The binder covers a patch of loops and short stretches of strand on a Corynebacterium L,D-transpeptidase, a surface that mixes aromatic rings and prolines with polar and charged side chains. The binder is an antibody Fv with a heavy and a light chain. Nothing here was made or tested in a laboratory, so every structure and binding effect is a prediction.

Target: LEPRALAVDVDARPRPEPCPASARACVDIDGQRTWLQEGGQVSYGPVQISSGSPGPDTETPRGSFRVTYKVRDEISREFNNAPMPYAVYFTYNSHAFHEGNPNVPSAGCIHLSHDAAVTFFDSLQPGDEVFIY

Starting design: VH: EVQLQESGPSLVKPSQTLSLTCSVTGDSITSGLWSWIRKFPGNKLEYMGYIHDDGYTDYHPSLKSRISITRDTSKNQHYLQLSSVTTEDTATYYCANNKMYYWGEGTLVTVSA VL: DIVLTQSPATLSVTPGDSVSLSCRASQSVINDVHWYQQKSHESPRLLIKYASTSMSGIPSRFSGSGSGTDFTLSINSVETEDFGMYFCQQSLQIPPTFGGGTKLEIK

In silico complex, binder last:
Amino acid sequence: LEPRALAVDVDARPRPEPCPASARACVDIDGQRTWLQEGGQVSYGPVQISSGSPGPDTETPRGSFRVTYKVRDEISREFNNAPMPYAVYFTYNSHAFHEGNPNVPSAGCIHLSHDAAVTFFDSLQPGDEVFIY
Amino acid sequence: EVQLQESGPSLVKPSQTLSLTCSVTGDSITSGLWSWIRKFPGNKLEYMGYIHDDGYTDYHPSLKSRISITRDTSKNQHYLQLSSVTTEDTATYYCANNKMYYWGEGTLVTVSA
Amino acid sequence: DIVLTQSPATLSVTPGDSVSLSCRASQSVINDVHWYQQKSHESPRLLIKYASTSMSGIPSRFSGSGSGTDFTLSINSVETEDFGMYFCQQSLQIPPTFGGGTKLEIK
């Protein structure tokens, strides 16, 4: 008999500290994971990400932010016209979640796989809190 | 290429509402964040707020009770209203795109009895 | 709000001098600082984005540097058309905020 304890825990989990219940999206930089939540309960994810390389010019900022705007087919003029599909900005205009390779560090944005990027894009709205730790 | 032009009265009496229009050519209002900024005598710049392409607005906390930014996408215009003005609202008012790459020419609004 | 402190408030120079303008943020803004020039009766003109990236068409004598909280705009060999106001601006946090400006004027 295979014990049920060997299965992956499928129960819903409370959000990890320090992510506040008010946040709609949470990002764990050290764990390289992000998720969506409703009222402090995980509603999507966690999923793998990559974030900015260490260093003052490339690191992803930590703290509390709010979604500012979204662009489905964004092009980053700041980074040599790199495509940024399904961009969800959480700073005025410099940092976003977007579709990219979650195994390759960024210059500050948060890379999501395609399915995650679409889900974040469809779920997050301007004004939603994004907490990054 | 985007071009922006502010228009509206240059003189407003205290306690009235300041109303300005930003007319945009070469781009649509629905292409991002469109901001209002003002420059006081003495060269102090203050971000006032924005409207984004789905109509969501965000306002500087110090202005939140008095400011309204709206849009009319059929005219490719967005509007600033600032109520209950005082002489301390005398400034040059600019509209700008969401990256502040393109600014309008600015319009001086004087609040005076 | 993130406060940007520019110094000096006024720089009086002779054309040909080289100058540095300082912008200090009250907390880290990583590299999300932008520099604007504003001459009399003109709109602000973006010179440098993201601390060090020059906009197209900006003379090479303008350069930016810094990260975190301390940023510098350098003008190598000031020309007569450079006189005016210079502002830094951060866009990491809402609301975006501006420094108080540095006036570059002829000696």

Residues are numbered sequentially along each chain, not by an antibody convention. Each round alters the working design, the best so far.

## Round 1

What follows from light Asp32→Met in CDR-L1?

Prediction: The variant underperforms in silico. Asp32 hydrogen-bonds to target Ser94, whereas methionine lies against target Thr91 and His95. Light Gln93 also loses touch with target Phe65. The new packing apparently does not repay these losses, and the starting design stays.

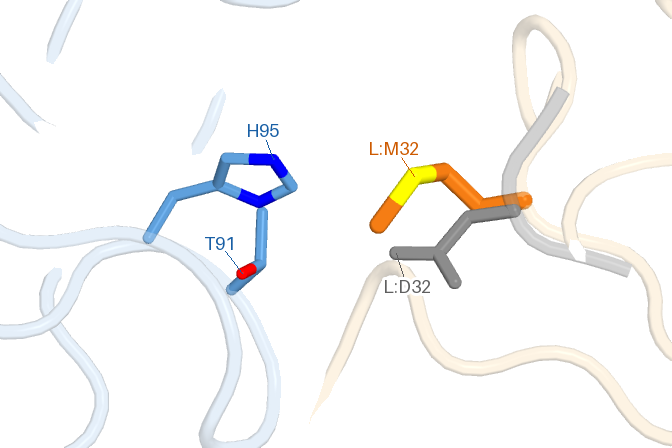
Light Asp32→Met near target Thr91 and His95, with the old side chain gray, the new one orange and target residues blue. Only one of the repeated predictions is pictured each time, with dashes for its possible hydrogen bonds; the discussion ignores those that don't recur across predictions.

## Round 2

How does the design fare with heavy Leu33→Arg plus light Asn31→Gln, Ile94→Leu and Pro96→Gly?

Prediction: It is far less likely to bind, by the model, and has no reliable pose. In the working design, heavy Leu33 rests against target Tyr69 and Tyr92, light Pro96 against Tyr92 and light Ile94 against Thr68, while light Asn31 grazes Pro56 and Asp57. Adding charge and removing a ring beside the tyrosines may be costly, but the four effects cannot be separated.

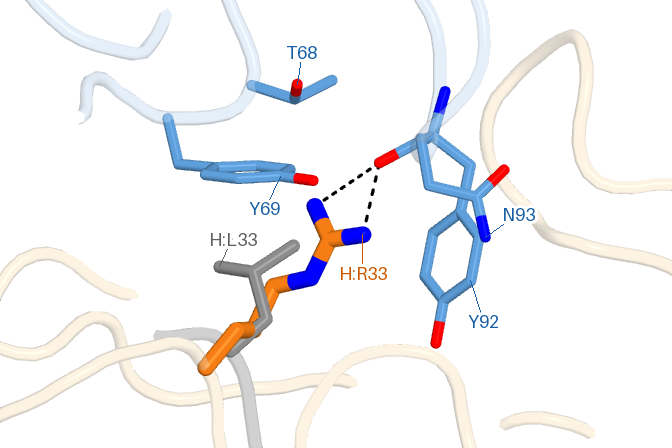
Heavy Leu33→Arg with target Thr68, Tyr69, Tyr92 and Asn93.

## Round 3

What does heavy Gly32→His do in CDR-H1?

Prediction: Predicted binding is much weaker, with no dependable placement on the target. Gly32 makes no lasting target contact, so lost contacts cannot explain this. The loop may need glycine's small size or backbone freedom.

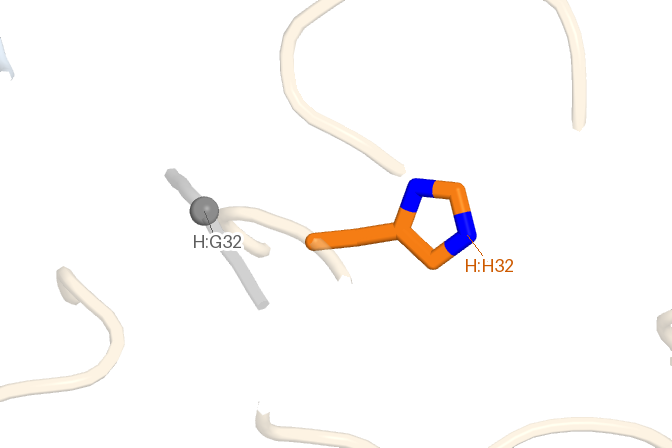
Heavy Gly32→His, with no target residue near enough to draw.

## Round 4

Where does heavy Asn98→Leu, in CDR-H3, leave the design?

Prediction: It is expected to enhance affinity and becomes the working design. Asparagine only brushes target Tyr69 and Asn93, while leucine packs against Tyr92, a natural partner for a nonpolar side chain.

The neighbors rearrange too. Heavy Lys99 gives up its salt bridge to target Glu78 and its hydrogen bond to the Asn93 backbone. It instead pairs with Glu74 and both hydrogen-bonds to and lies against Tyr69. Heavy Met100 leaves Tyr92. The gain may reflect this whole reorganization.

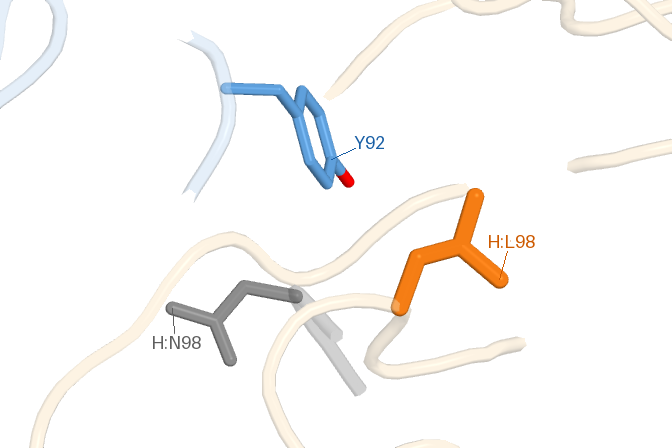
Heavy Asn98→Leu beside target Tyr92.

## Round 5

What comes of heavy His52→Trp and Tyr101→Ser together with light Leu92→Ser and Pro96→Gln?

Prediction: The combination is far inferior by the score, and its pose is uncertain. Beforehand, heavy His52 meets target Tyr69, light Leu92 meets Pro61 and light Pro96 meets Tyr92; heavy Tyr101 only skims Glu78 and Asn93. Tryptophan may crowd its site, and two nonpolar contacts turn polar, but no single cause is established.

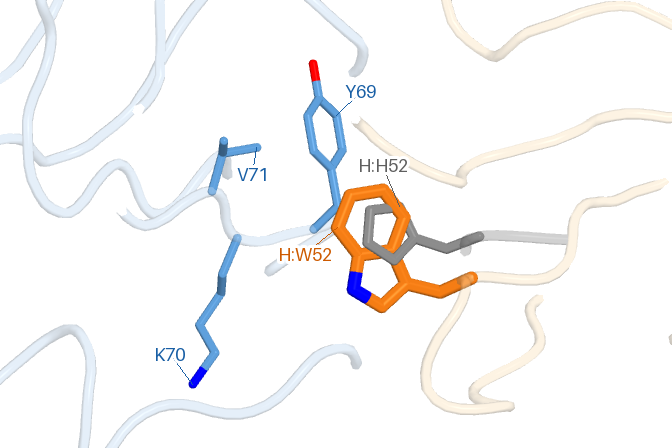
Heavy His52→Trp with target Tyr69, Lys70 and Val71.

## Round 6

What happens with heavy Lys99→Gly in CDR-H3?

Prediction: This is expected to reduce affinity, so lysine stays. Glycine makes only glancing contact with target Tyr92 and Asn93, surrendering the Glu74 salt bridge, the Tyr69 hydrogen bond and the packing against Tyr69 and Asn93. Light Sér91 gains contact with Tyr92, seemingly too little to replace lysine's reach and charge.

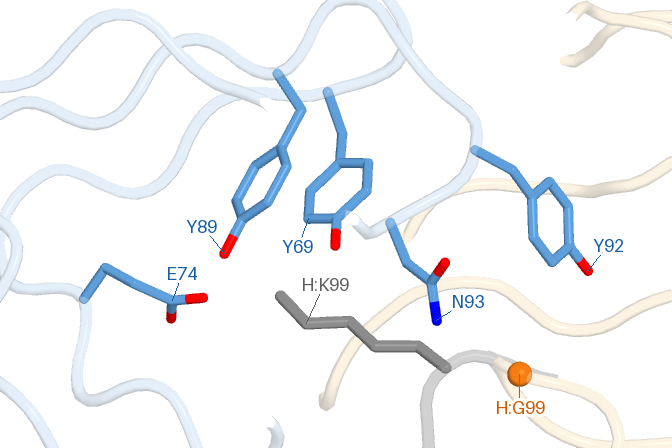
Heavy Lys99→Gly among target Tyr69, Glu74, Tyr89, Tyr92 and Asn93.

## Round 7

How does heavy Met100→Phe, in the same loop, compare?

Prediction: It outperforms the working design in silico and is carried forward. Methionine scarcely reaches target Arg77, whereas phenylalanine packs against it. An aromatic face suits arginine's flat, charged group, which may explain the gain. Elsewhere, light Asn31 gains a hydrogen bond to the target Pro56 backbone, light Asp32 loses its bond to Ser94, and heavy Lys99 stops packing against Asn93.

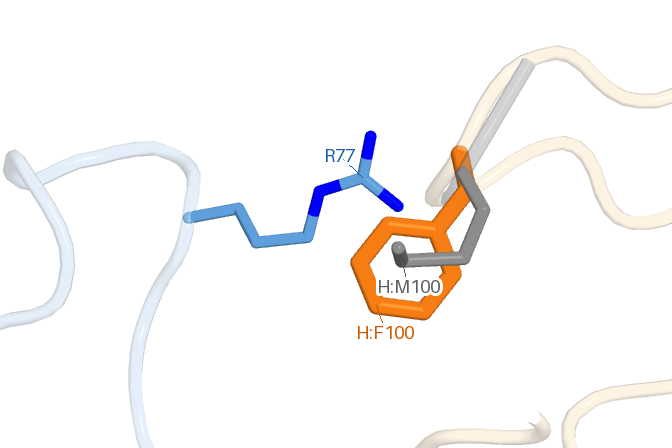
Heavy Met100→Phe beside target Arg77.

## Round 8

With heavy Phe100 in place, what is the effect of heavy Lys99→Gly?

Prediction: Binding is predicted to be much weaker, and no trustworthy pose emerges. Here lysine lies against target Tyr69, hydrogen-bonds to Tyr69 and Tyr89, and pairs with Glu74. Glycine can supply none of these side-chain interactions. Its poorer showing in both backgrounds suggests that lysine is an anchor.

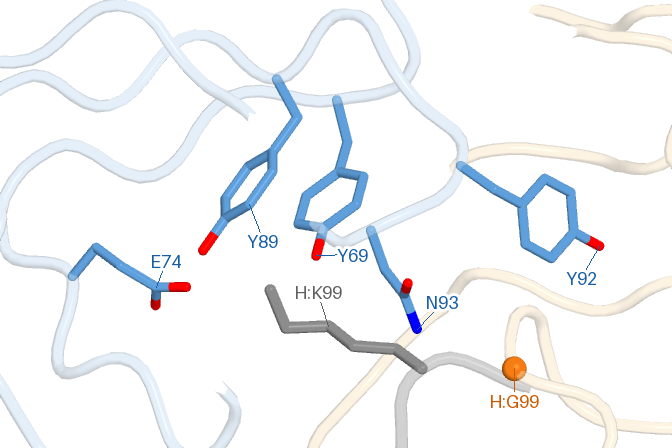
Heavy Lys99→Gly with target Tyr69, Glu74, Tyr89, Tyr92 and Asn93.

## Round 9

What results from heavy Ser35→Pro and Phe100→Met with light Leu92→Phe and Ile94→Leu?

Prediction: The variant underperforms badly in silico and finds no convincing pose. Proline lacks the hydroxyl group of heavy Ser35, which hydrogen-bonds to target Tyr92, and methionine reverses the previous gain at Arg77. Light Leu92, against target Pro61 and Phe65, and light Ile94, against Thr68 and Tyr92, also change shape. Any of these could contribute.

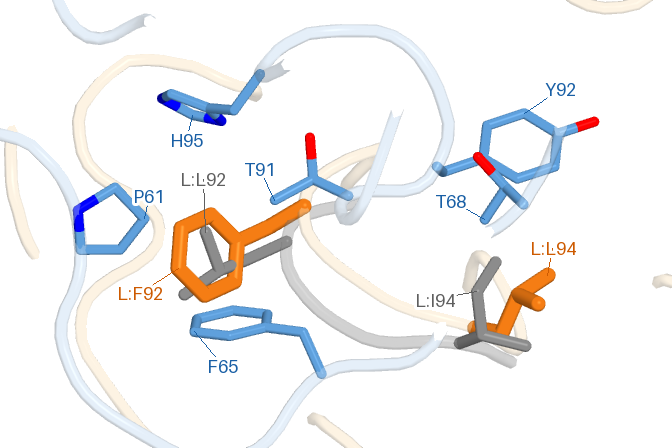
Light Leu92→Phe and Ile94→Leu near target Pro61, Phe65, Thr68 and Tyr92.

## Round 10

What about heavy Tyr56→Leu and Leu98→Thr alongside light Leu92→Glu and Pro96→Glu?

Prediction: By the model, binding is much less likely, and the pose is unresolved. All four original residues provide packing: heavy Tyr56 with target Pro126, heavy Leu98 and light Pro96 with Tyr92, and light Leu92 with Pro61 and Phe65. Burying two carboxylates against such rings is plausibly expensive, though the heavy substitutions may share the blame.

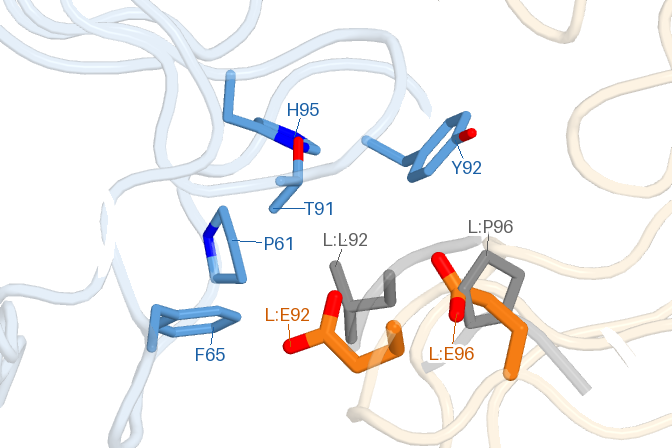
Light Leu92→Glu and Pro96→Glu near target Pro61, Phe65 and Tyr92.

## Round 11

How do heavy Leu98→Ile and Lys99→Asn work with light Asn31→Ser and Gln93→Ile?

Prediction: They are expected to reduce affinity sharply, leaving no credible pose. Asparagine lacks the charge that heavy Lys99 offers target Glu74, and isoleucine branches differently from heavy Leu98 beside Tyr92. The light substitutions put at risk hydrogen bonds from Asn31 to target Pro56 and Asp57, and from Gln93 to the Ser64 backbone. Losing lysine fits the glycine results, but is not isolated here.

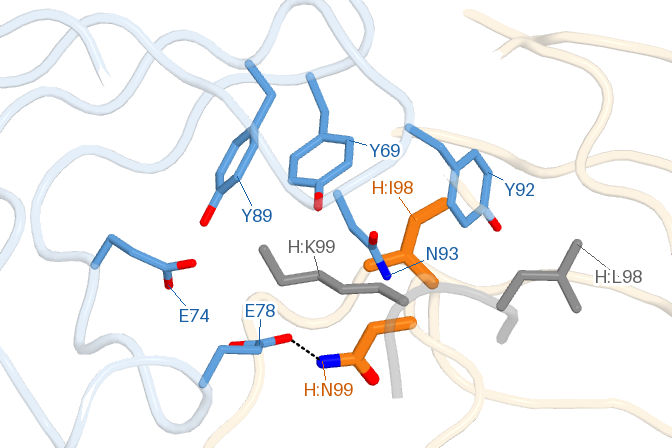
Heavy Lys99→Asn and Leu98→Ile near target Tyr69, Glu74, Tyr89 and Tyr92.

## Round 12

What does heavy Leu33→Tyr bring to CDR-H1?

Prediction: The result is markedly inferior by the score, and leucine remains. Both side chains pack against target Tyr69 and Tyr92. Across the interface, light Ile30 and Asn31 lose their respective packing and hydrogen bond with target Pro56, while light Asp32 regains its bond to Ser94. These shifts do not clearly explain so large a drop. The bigger side chain may disturb how the antibody sits, as arginine might have in round 2.

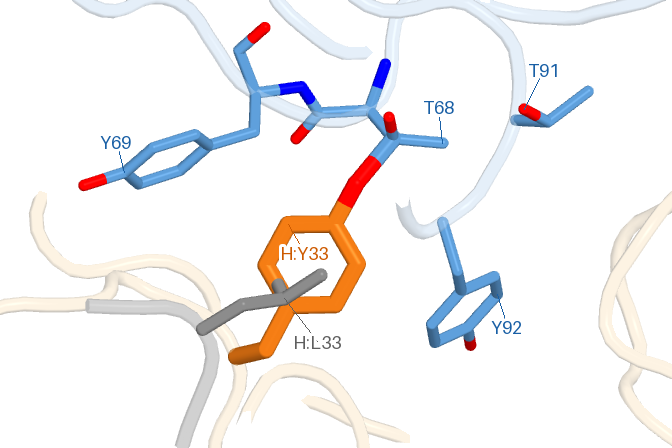
Heavy Leu33→Tyr with target Thr68, Tyr69, Thr91 and Tyr92.

## Round 13

What is the outcome of light Ile30→Tyr, Asp32→Met, Gln93→His and Pro96→Leu?

Prediction: Predicted binding is stronger, and all four enter the working design. Tyr30 keeps isoleucine's contacts with target Glu59 and Pro61, leaves Pro56 and adds a hydrogen bond to the Arg62 backbone. Met32 packs against target His95, which aspartate hardly reached. His93 retains target Phe65 but drops the Ser64 bond, and Leu96 takes over proline's contact with Tyr92.

Heavy Leu98 gains a backbone hydrogen bond to target Asn93, while light Asn31 loses its bonds to Pro56 and Asp57, and light Ser91 its bond to Asn93. Credit belongs to the group. Met32 underperformed alone in round 1, so it may now be helped by its setting or simply be outweighed.

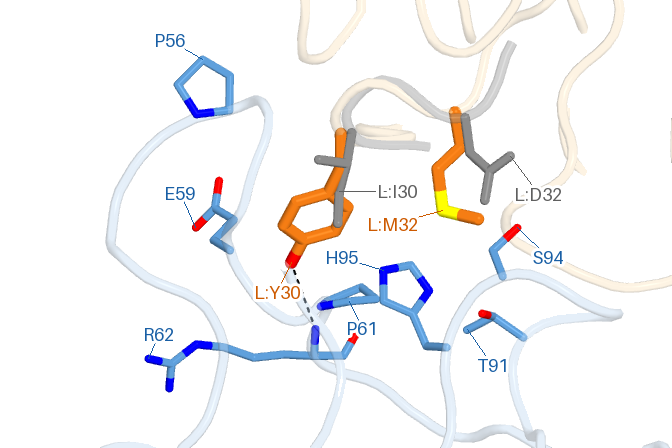
Light Ile30→Tyr and Asp32→Met near target Glu59, Pro61, Arg62 and His95.

## Round 14

How does the design respond to light Tyr30→Ser?

Prediction: It becomes far less likely to bind, by the model, so tyrosine is retained. Serine merely grazes target Pro56, losing the packing with Glu59 and Pro61 and the bond to Arg62. A hydroxyl alone seems insufficient without the ring's bulk and reach. This comparison does not show whether tyrosine beats the original isoleucine.

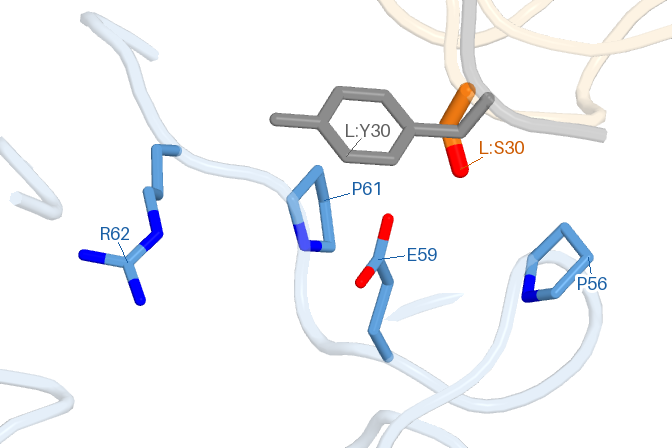
Light Tyr30→Ser with target Pro56, Glu59, Pro61 and Arg62.

## The resulting design

The best design is that of round 13, with heavy Leu98 and Phe100 and light Tyr30, Met32, His93 and Leu96. It far outperforms the start in silico, and its interface is modelled with confidence.

Final design: VH: EVQLQESGPSLVKPSQTLSLTCSVTGDSITSGLWSWIRKFPGNKLEYMGYIHDDGYTDYHPSLKSRISITRDTSKNQHYLQLSSVTTEDTATYYCANLKFYYWGEGTLVTVSA VL: DIVLTQSPATLSVTPGDSVSLSCRASQSVYNMVHWYQQKSHESPRLLIKYASTSMSGIPSRFSGSGSGTDFTLSINSVETEDFGMYFCQQSLHIPLTFGGGTKLEIK

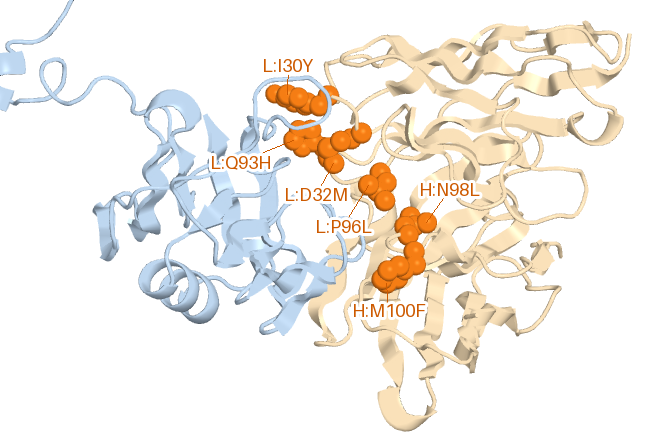
The final complex, with the target pale blue, the binder pale orange and the substituted side chains as orange spheres.

## What this target wants

The predictions favor surrounding target Tyr92 with mostly nonpolar side chains: heavy Leu33 and Tyr50 and light Ile94 and Leu96, with a hydrogen bond from heavy Ser35. In CDR-H3, they favor leucine at heavy 98, a long, positive lysine at heavy 99 for target Glu74 and Tyr69, and an aromatic ring at heavy 100 for Arg77. Light 30 appears to need enough bulk to reach target Glu59 and Pro61, with tyrosine also bonding to the Arg62 backbone. Light Leu92 and His93 cover target Phe65, though neither is varied alone.

The predictions argue against histidine at heavy 32, tyrosine at heavy 33, and cutting back heavy Lys99 or light Tyr30. More tentatively, since the evidence comes from grouped substitutions, they discourage polar or acidic residues at light 92 and 96, where the target presents rings to pack against.